# Minibinder edits against a Clostridium mannose-specific EIIAB sequence

The target is the PTS system mannose-specific EIIAB component from Clostridium.

Target sequence: MTTNVIIVGHGNYGTGIESSIKLLAGQTEGVEFIDFLEEDTDVTLKDKISKAIANGETAKTLFVCDLLGGTPFKVCVEISYEKENMEVVAGCNIGAILETILLKDTMEIGELADNIVKGTKDTAVRFLKVKPAEAAGNDDLSFEDGI

Starting binder sequence: MDKAYEKLGEKLAREKPSEDSAVFLIAGRALDKLLDKIERKGSITGVEEEQVKKLLELLRETYRKIMAQ

All structures and binding outcomes described here are computed predictions rather than measurements.

## The helix 2 face and helix 1

Round 1 applies R29F to the starting design, the initial reference. Binder R29, in helix 2, lies against target E99 and forms a salt bridge with it. When R29F is introduced, predicted binding declines sharply. The variant cannot be placed reliably on the target, perhaps because an uncharged ring is a poor partner for the carboxylate.

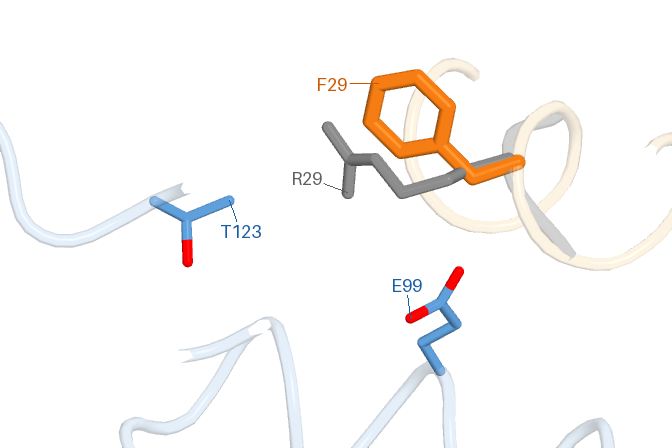
R29F near target E99 and T123, with the old side chain gray, the new one orange and target residues blue. Throughout, dashed lines are the polar contacts of just the one model drawn; the description keeps to bonds found in a majority of the models.

Round 2 combines I26S and K37F in helix 2. I26 rests on target L98 and E99, while K37 hydrogen-bonds to the target T106 backbone and pairs with E111. Together the edits greatly destabilize the modelled complex. S26 keeps its neighbours and hydrogen-bonds to the target G95 backbone, but F37 only grazes T106 and E111. Reduced nonpolar bulk at 26 and lost polar bonds at 37 may both contribute.

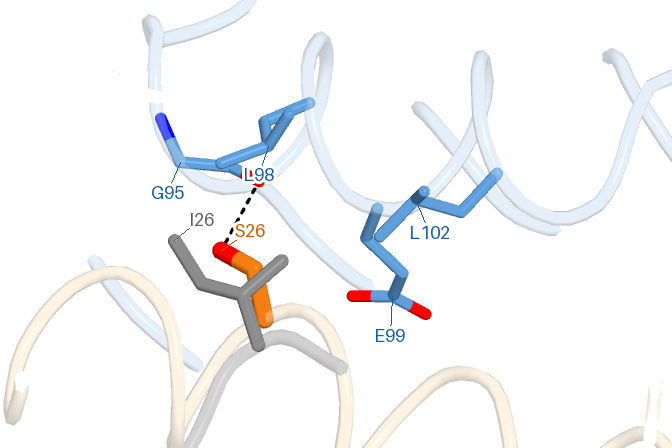
I26S beside target G95, L98, E99 and L102.

Round 3 tests L34K, replacing a helix 2 leucine that touches target T106. The prediction for L34K is a large loss of binding. No dependable bound arrangement emerges. A lysine charge may be costly to shield from water so close to target L103 and T106.

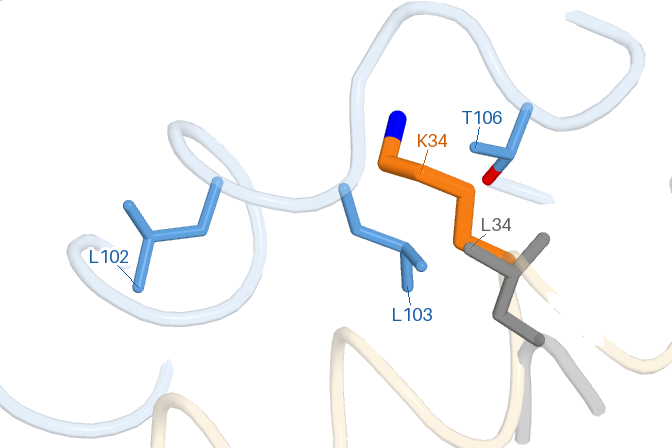
L34K with target L102, L103 and T106.

Round 4 makes A13M in helix 1, where the alanine has no persistent target contact. Bearing A13M, the binder is predicted to bind more strongly, and this variant becomes the reference. M13 also stays clear of the target, so the contacts do not explain the gain.

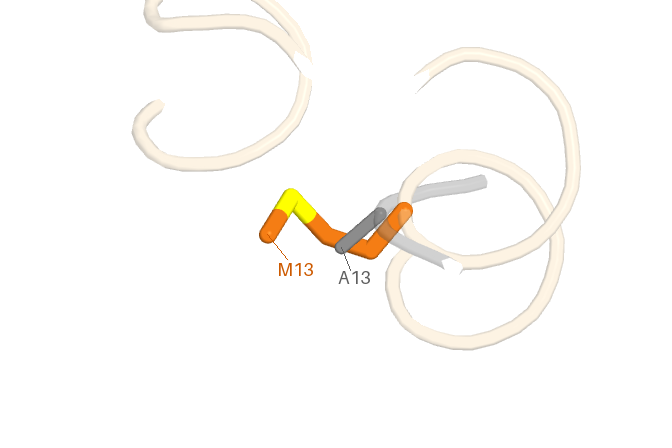
A13M, with no target residue near enough to draw.

Round 5 introduces A30I in helix 2, where the alanine sits against target L103. This edit hurts predicted binding severely. The complex is too uncertain to assign contacts, but a branched side chain probably needs more room than this close approach allows.

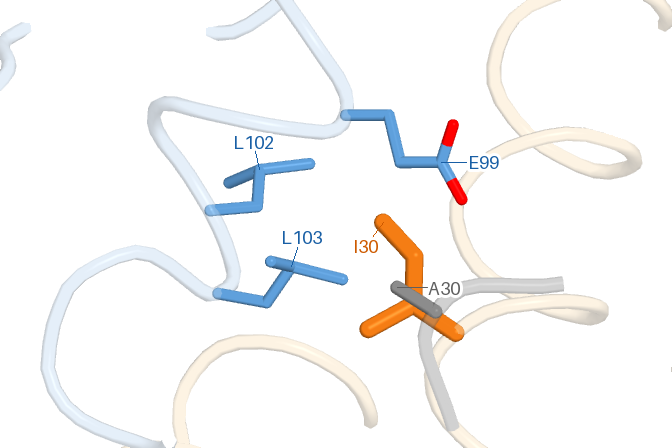
A30I facing target E99, L102 and L103.

## The surface around target L102

Round 6 pairs A30E with Q51W. A30 meets target L103, while Q51, in helix 3, hydrogen-bonds to the target L102 backbone and touches T106. With both in the reference, predicted binding falls steeply. The binder finds no credible placement. A carboxylate beside target leucines or a bulky indole at 51 could each be responsible.

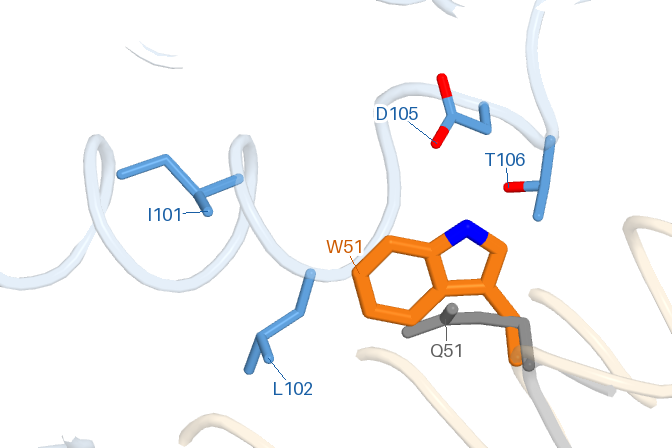
Q51W, laid onto the earlier design's pose, with target I101, L102, D105 and T106.

Round 7 combines Q51A and L55I in helix 3. Q51 makes the backbone hydrogen bond just described, and L55 leans on target L102. The pair stabilizes the modelled complex and is carried forward. A51 scarcely reaches the target, while I55 keeps the L102 contact. Binder A30 now also meets target L102, binder E48 touches target T106, and binder K54 forms a salt bridge with target E29. A shorter residue at 51 may let the helices settle closer, although this round does not separate the edits.

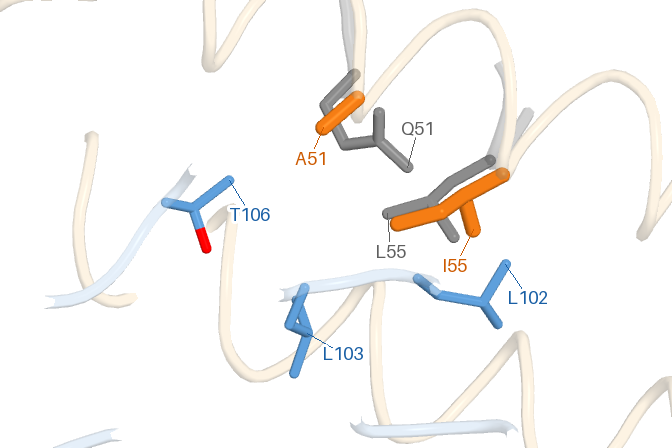
Q51A and L55I beside target L102, L103 and T106.

## Helix 2 and the flanking contacts

Round 8 applies I26T and M67K. In the reference, I26 touches target G95, L98 and E99, whereas M67, near the end of helix 3, has no lasting target contact. The computed result is a loss of binding, and the edits are dropped. T26 retains L98 and E99 but loses G95, and K67 stays off the target. Threonine's smaller, more polar side chain is a plausible cause, though M67K cannot be excluded.

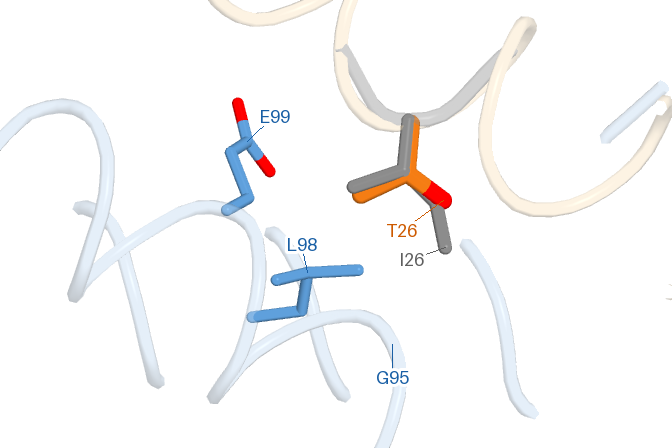
I26T near target G95, L98 and E99.

Round 9 tries I26P at the same contact with target G95, L98 and E99. With this substitution, the binder is expected to bind far less strongly. P26 still meets L98 and E99, but the G95 contact and the bridge from binder K54 to target E29 disappear. Proline lacks a backbone amide hydrogen and probably distorts helix 2.

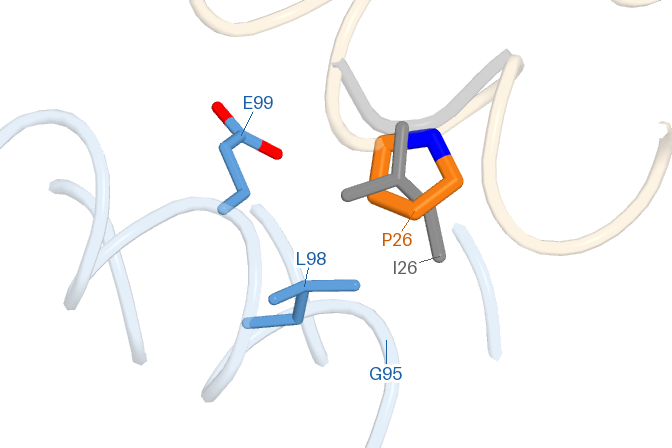
I26P alongside target G95, L98 and E99.

Round 10 makes A27F and K33Y in helix 2. A27 just brushes target L102, and K33 forms a salt bridge with target E99 and a hydrogen bond with N115. The combination badly hurts predicted binding. F27 reaches target A25, L98 and L102, while Y33 lies on target L103 and M107 and hydrogen-bonds to E111. However, the lysine's bonds are gone, binder K54 loses target E29, and binder L58 leaves target L102. The rings may add contacts at the expense of helix 3's fit.

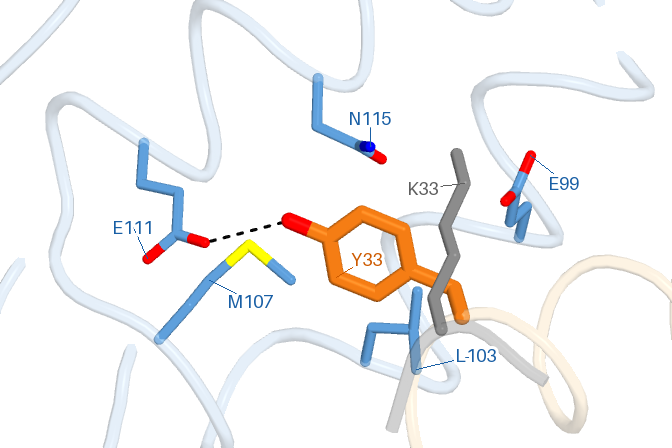
K33Y among target E99, L103, M107, E111 and N115.

Round 11 introduces M1S and V47A. M1, at the binder's N terminus, makes no sustained target contact, and V47, in helix 3, touches target D105. When these enter the reference, predicted binding improves, and both are kept. S1 remains away from the target, A47 still touches D105, and binder L34 gains target L103. Less nonpolar bulk beside the aspartate might ease the fit, but neither edit is tested alone.

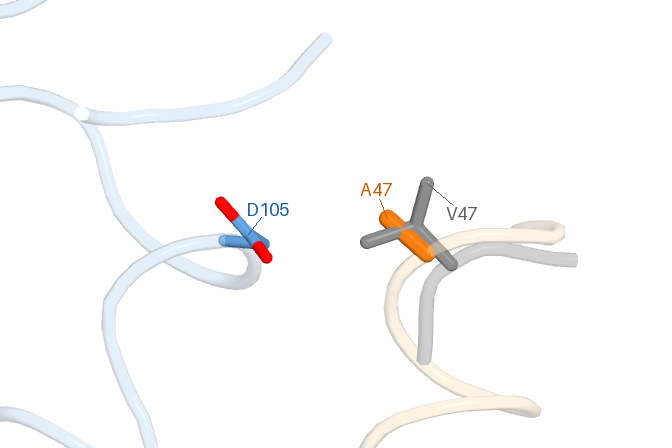
V47A next to target D105.

## The acidic patch and the T106 loop

Round 12 combines K33Y and K37M. K33 engages target E99 and N115, and K37 engages the target T106 backbone and E111. These edits destabilize the modelled complex and are discarded. Y33 again meets L103 and M107 and hydrogen-bonds to E111, while M37 merely rests on T106. The new contacts apparently do not make up for removing positive charge opposite the glutamates.

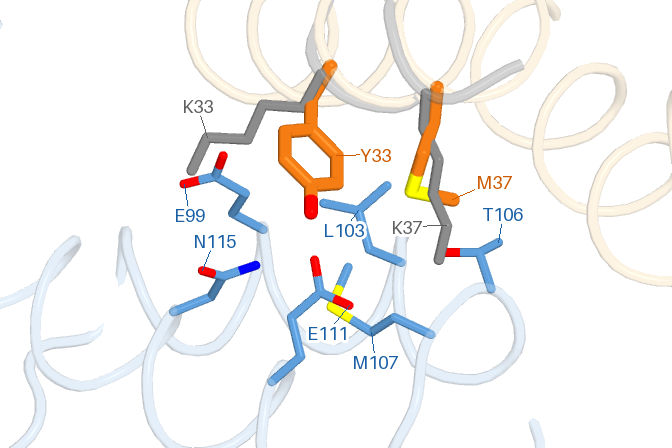
K33Y and K37M with target E99, L103, T106, M107, E111 and N115.

Round 13 tests K37R, changing the lysine that bonds to the target T106 backbone and E111. The prediction is essentially no change in binding, so the reference keeps K37. R37 preserves both interactions and also touches target M107. Either long, positive hydrogen-bond donor seems to suit this site.

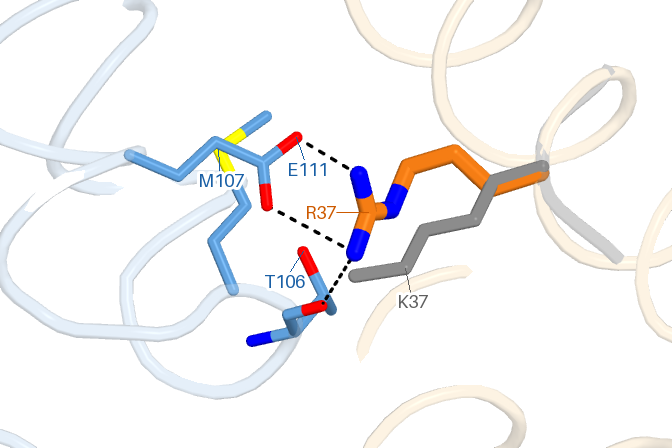
K37R near target T106, M107 and E111.

Round 14 applies L34S and K37R. L34 now covers target L103 and T106, and K37 holds the T106 backbone and E111. Bearing both, the binder has about the same predicted strength, and the reference stands. S34 gives up L103 but hydrogen-bonds to T106, while R37 keeps the lysine's bonds and also reaches target M107 and E108. Binder K33 gains target L103 and M107, and binder A47 loses target D105. These exchanges may roughly cancel, suggesting that leucine is not essential at 34.

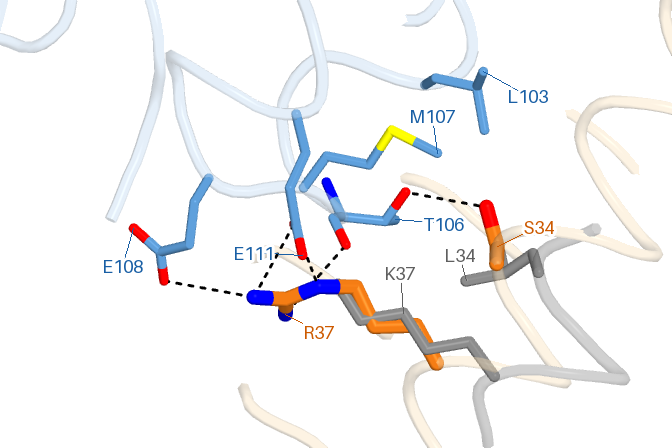
L34S and K37R with target L103, T106, M107, E108 and E111.

Round 15 makes L34R, replacing the same leucine over target L103 and T106. The edit greatly hurts predicted binding. R34 hydrogen-bonds to T106, including its backbone, but loses L103 and forms no salt bridge. Since serine is tolerated and lysine is not, a long side chain with an unpaired positive charge is the likely problem.

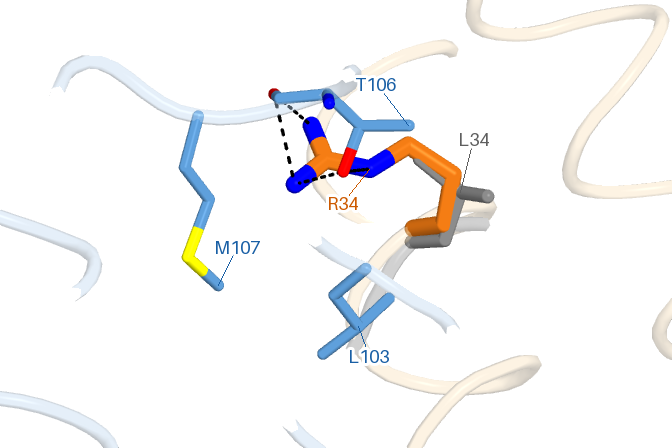
L34R beside target L103, T106 and M107.

## The nonpolar surface from target L24 to L103

Round 16 tries I26Y, where the isoleucine contacts target L98 and E99. With I26Y in the reference, predicted binding declines. Y26 touches target G95 and T123 instead. The ring appears too large for the isoleucine's site and leaves L98 behind.

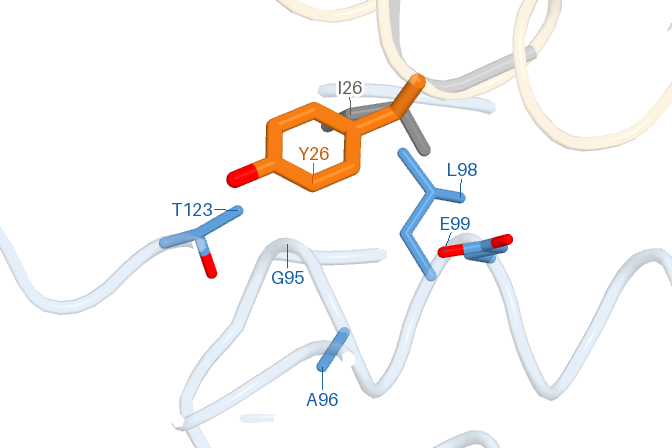
I26Y among target G95, A96, L98, E99 and T123.

Round 17 combines V23E and L25M in helix 2. V23 lies against target L24, and L25 has no consistent target contact. The pair strongly destabilizes the modelled complex. E23 still touches L24, M25 stays off the target, and binder E19 loses its own contact with L24. A charge against this leucine is the likelier cause, though the edits are not separated.

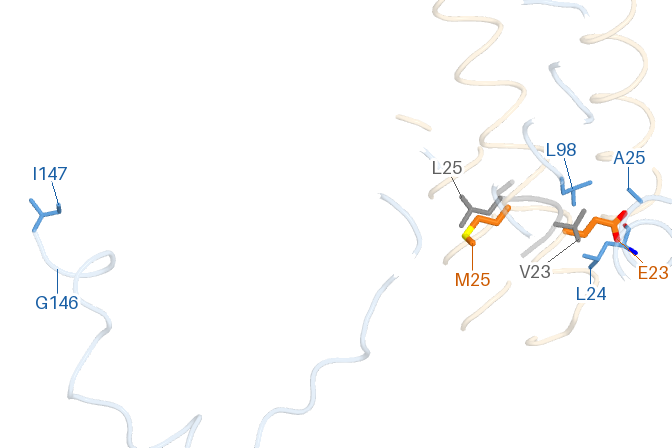
V23E and L25M with target L24, A25, L98, G146 and I147.

Round 18 introduces A30L and L34Y. A30 touches target L102 and L103, and L34 touches target L103 and T106. The computed outcome is a large loss of binding. L30 adds target E99 and Y34 hydrogen-bonds to T106, but the binder shifts. Its I26 leaves target L98, while its K33 and K37 lose their hydrogen bonds to target N115 and T106. The added bulk probably pries helix 2 out of position.

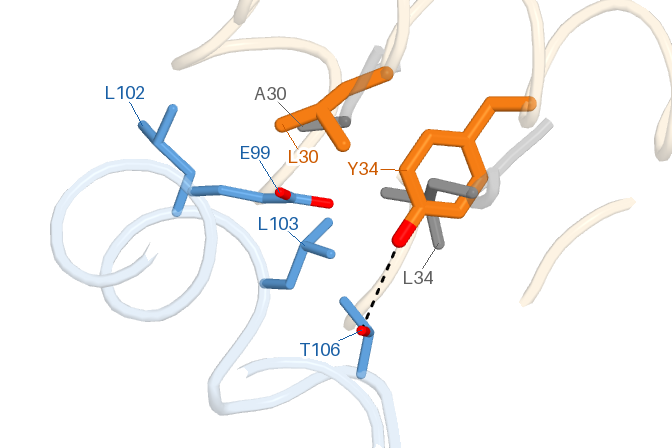
A30L and L34Y facing target E99, L102, L103 and T106.

Round 19 applies A51Q, restoring the starting glutamine where alanine only skims target L102 and T106. With A51Q, the binder is predicted to bind less strongly, so A51 stays. Q51 recovers its hydrogen bond to the L102 backbone, and binder R29 regains its salt bridge with target E99. However, binder L34, A47 and E48 lose target L103, D105 and T106, respectively. This single edit supports a role for Q51A in round 7 and suggests that close fit outweighs the hydrogen bond.

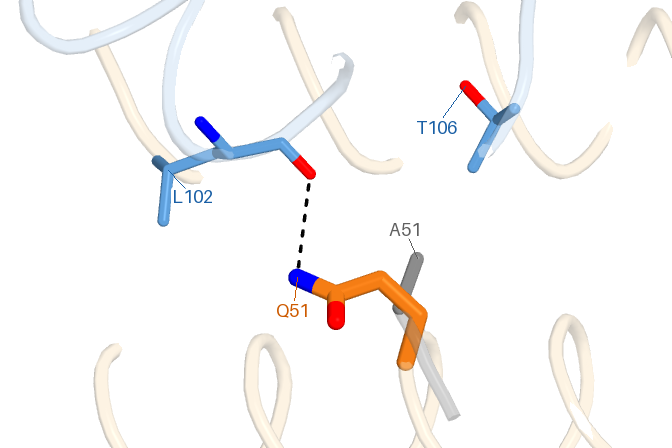
A51Q beside target L102 and T106.

## The complex and the target's preferences

The best design is the round 11 variant, carrying M1S, A13M, V47A, Q51A and L55I. It is predicted to bind far better than the starting design, with a confidently modelled interface.

Final binder sequence: SDKAYEKLGEKLMREKPSEDSAVFLIAGRALDKLLDKIERKGSITGAEEEAVKKILELLRETYRKIMAQ

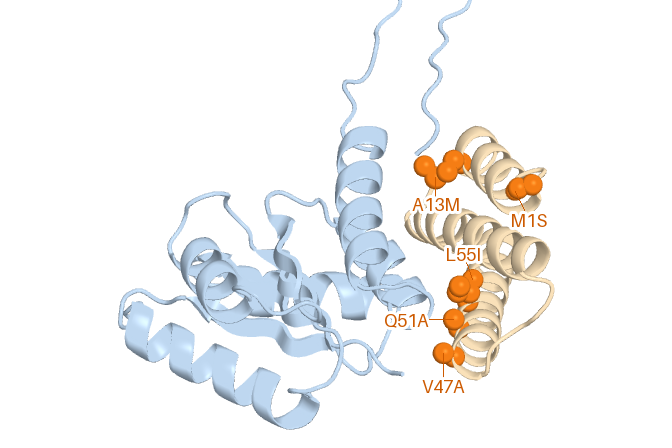
The whole final complex, with the target pale blue, the binder pale orange and side chains that differ from the start as orange spheres.

The predictions favor a close nonpolar fit over target L24, L98, L102 and L103. Binder V23 and I26 supply medium-sized aliphatic side chains, while I55 and L58 cover target L102 from helix 3. Alanine is favored at binder positions 30 and 51, and also serves at 47. Position 34 accepts leucine, or serine alongside R37.

Around this core, the predictions favor positive charges facing target glutamates: binder K33 toward E99, lysine or arginine at 37 toward E111 and the T106 backbone, and K54 toward E29. Binder R29 is also worth keeping over phenylalanine, although its salt bridge is absent from the final model.

They disfavor bulk at binder position 30, proline or tyrosine at 26, lysine or arginine at 34, and glutamine at 51. On the weaker evidence of paired edits, they also disfavor a charge at 23, small polar residues at 26, rings at 27 or 51, and neutral replacements at 33 and 37. Extra contacts tend not to help when they displace the helices from this fit.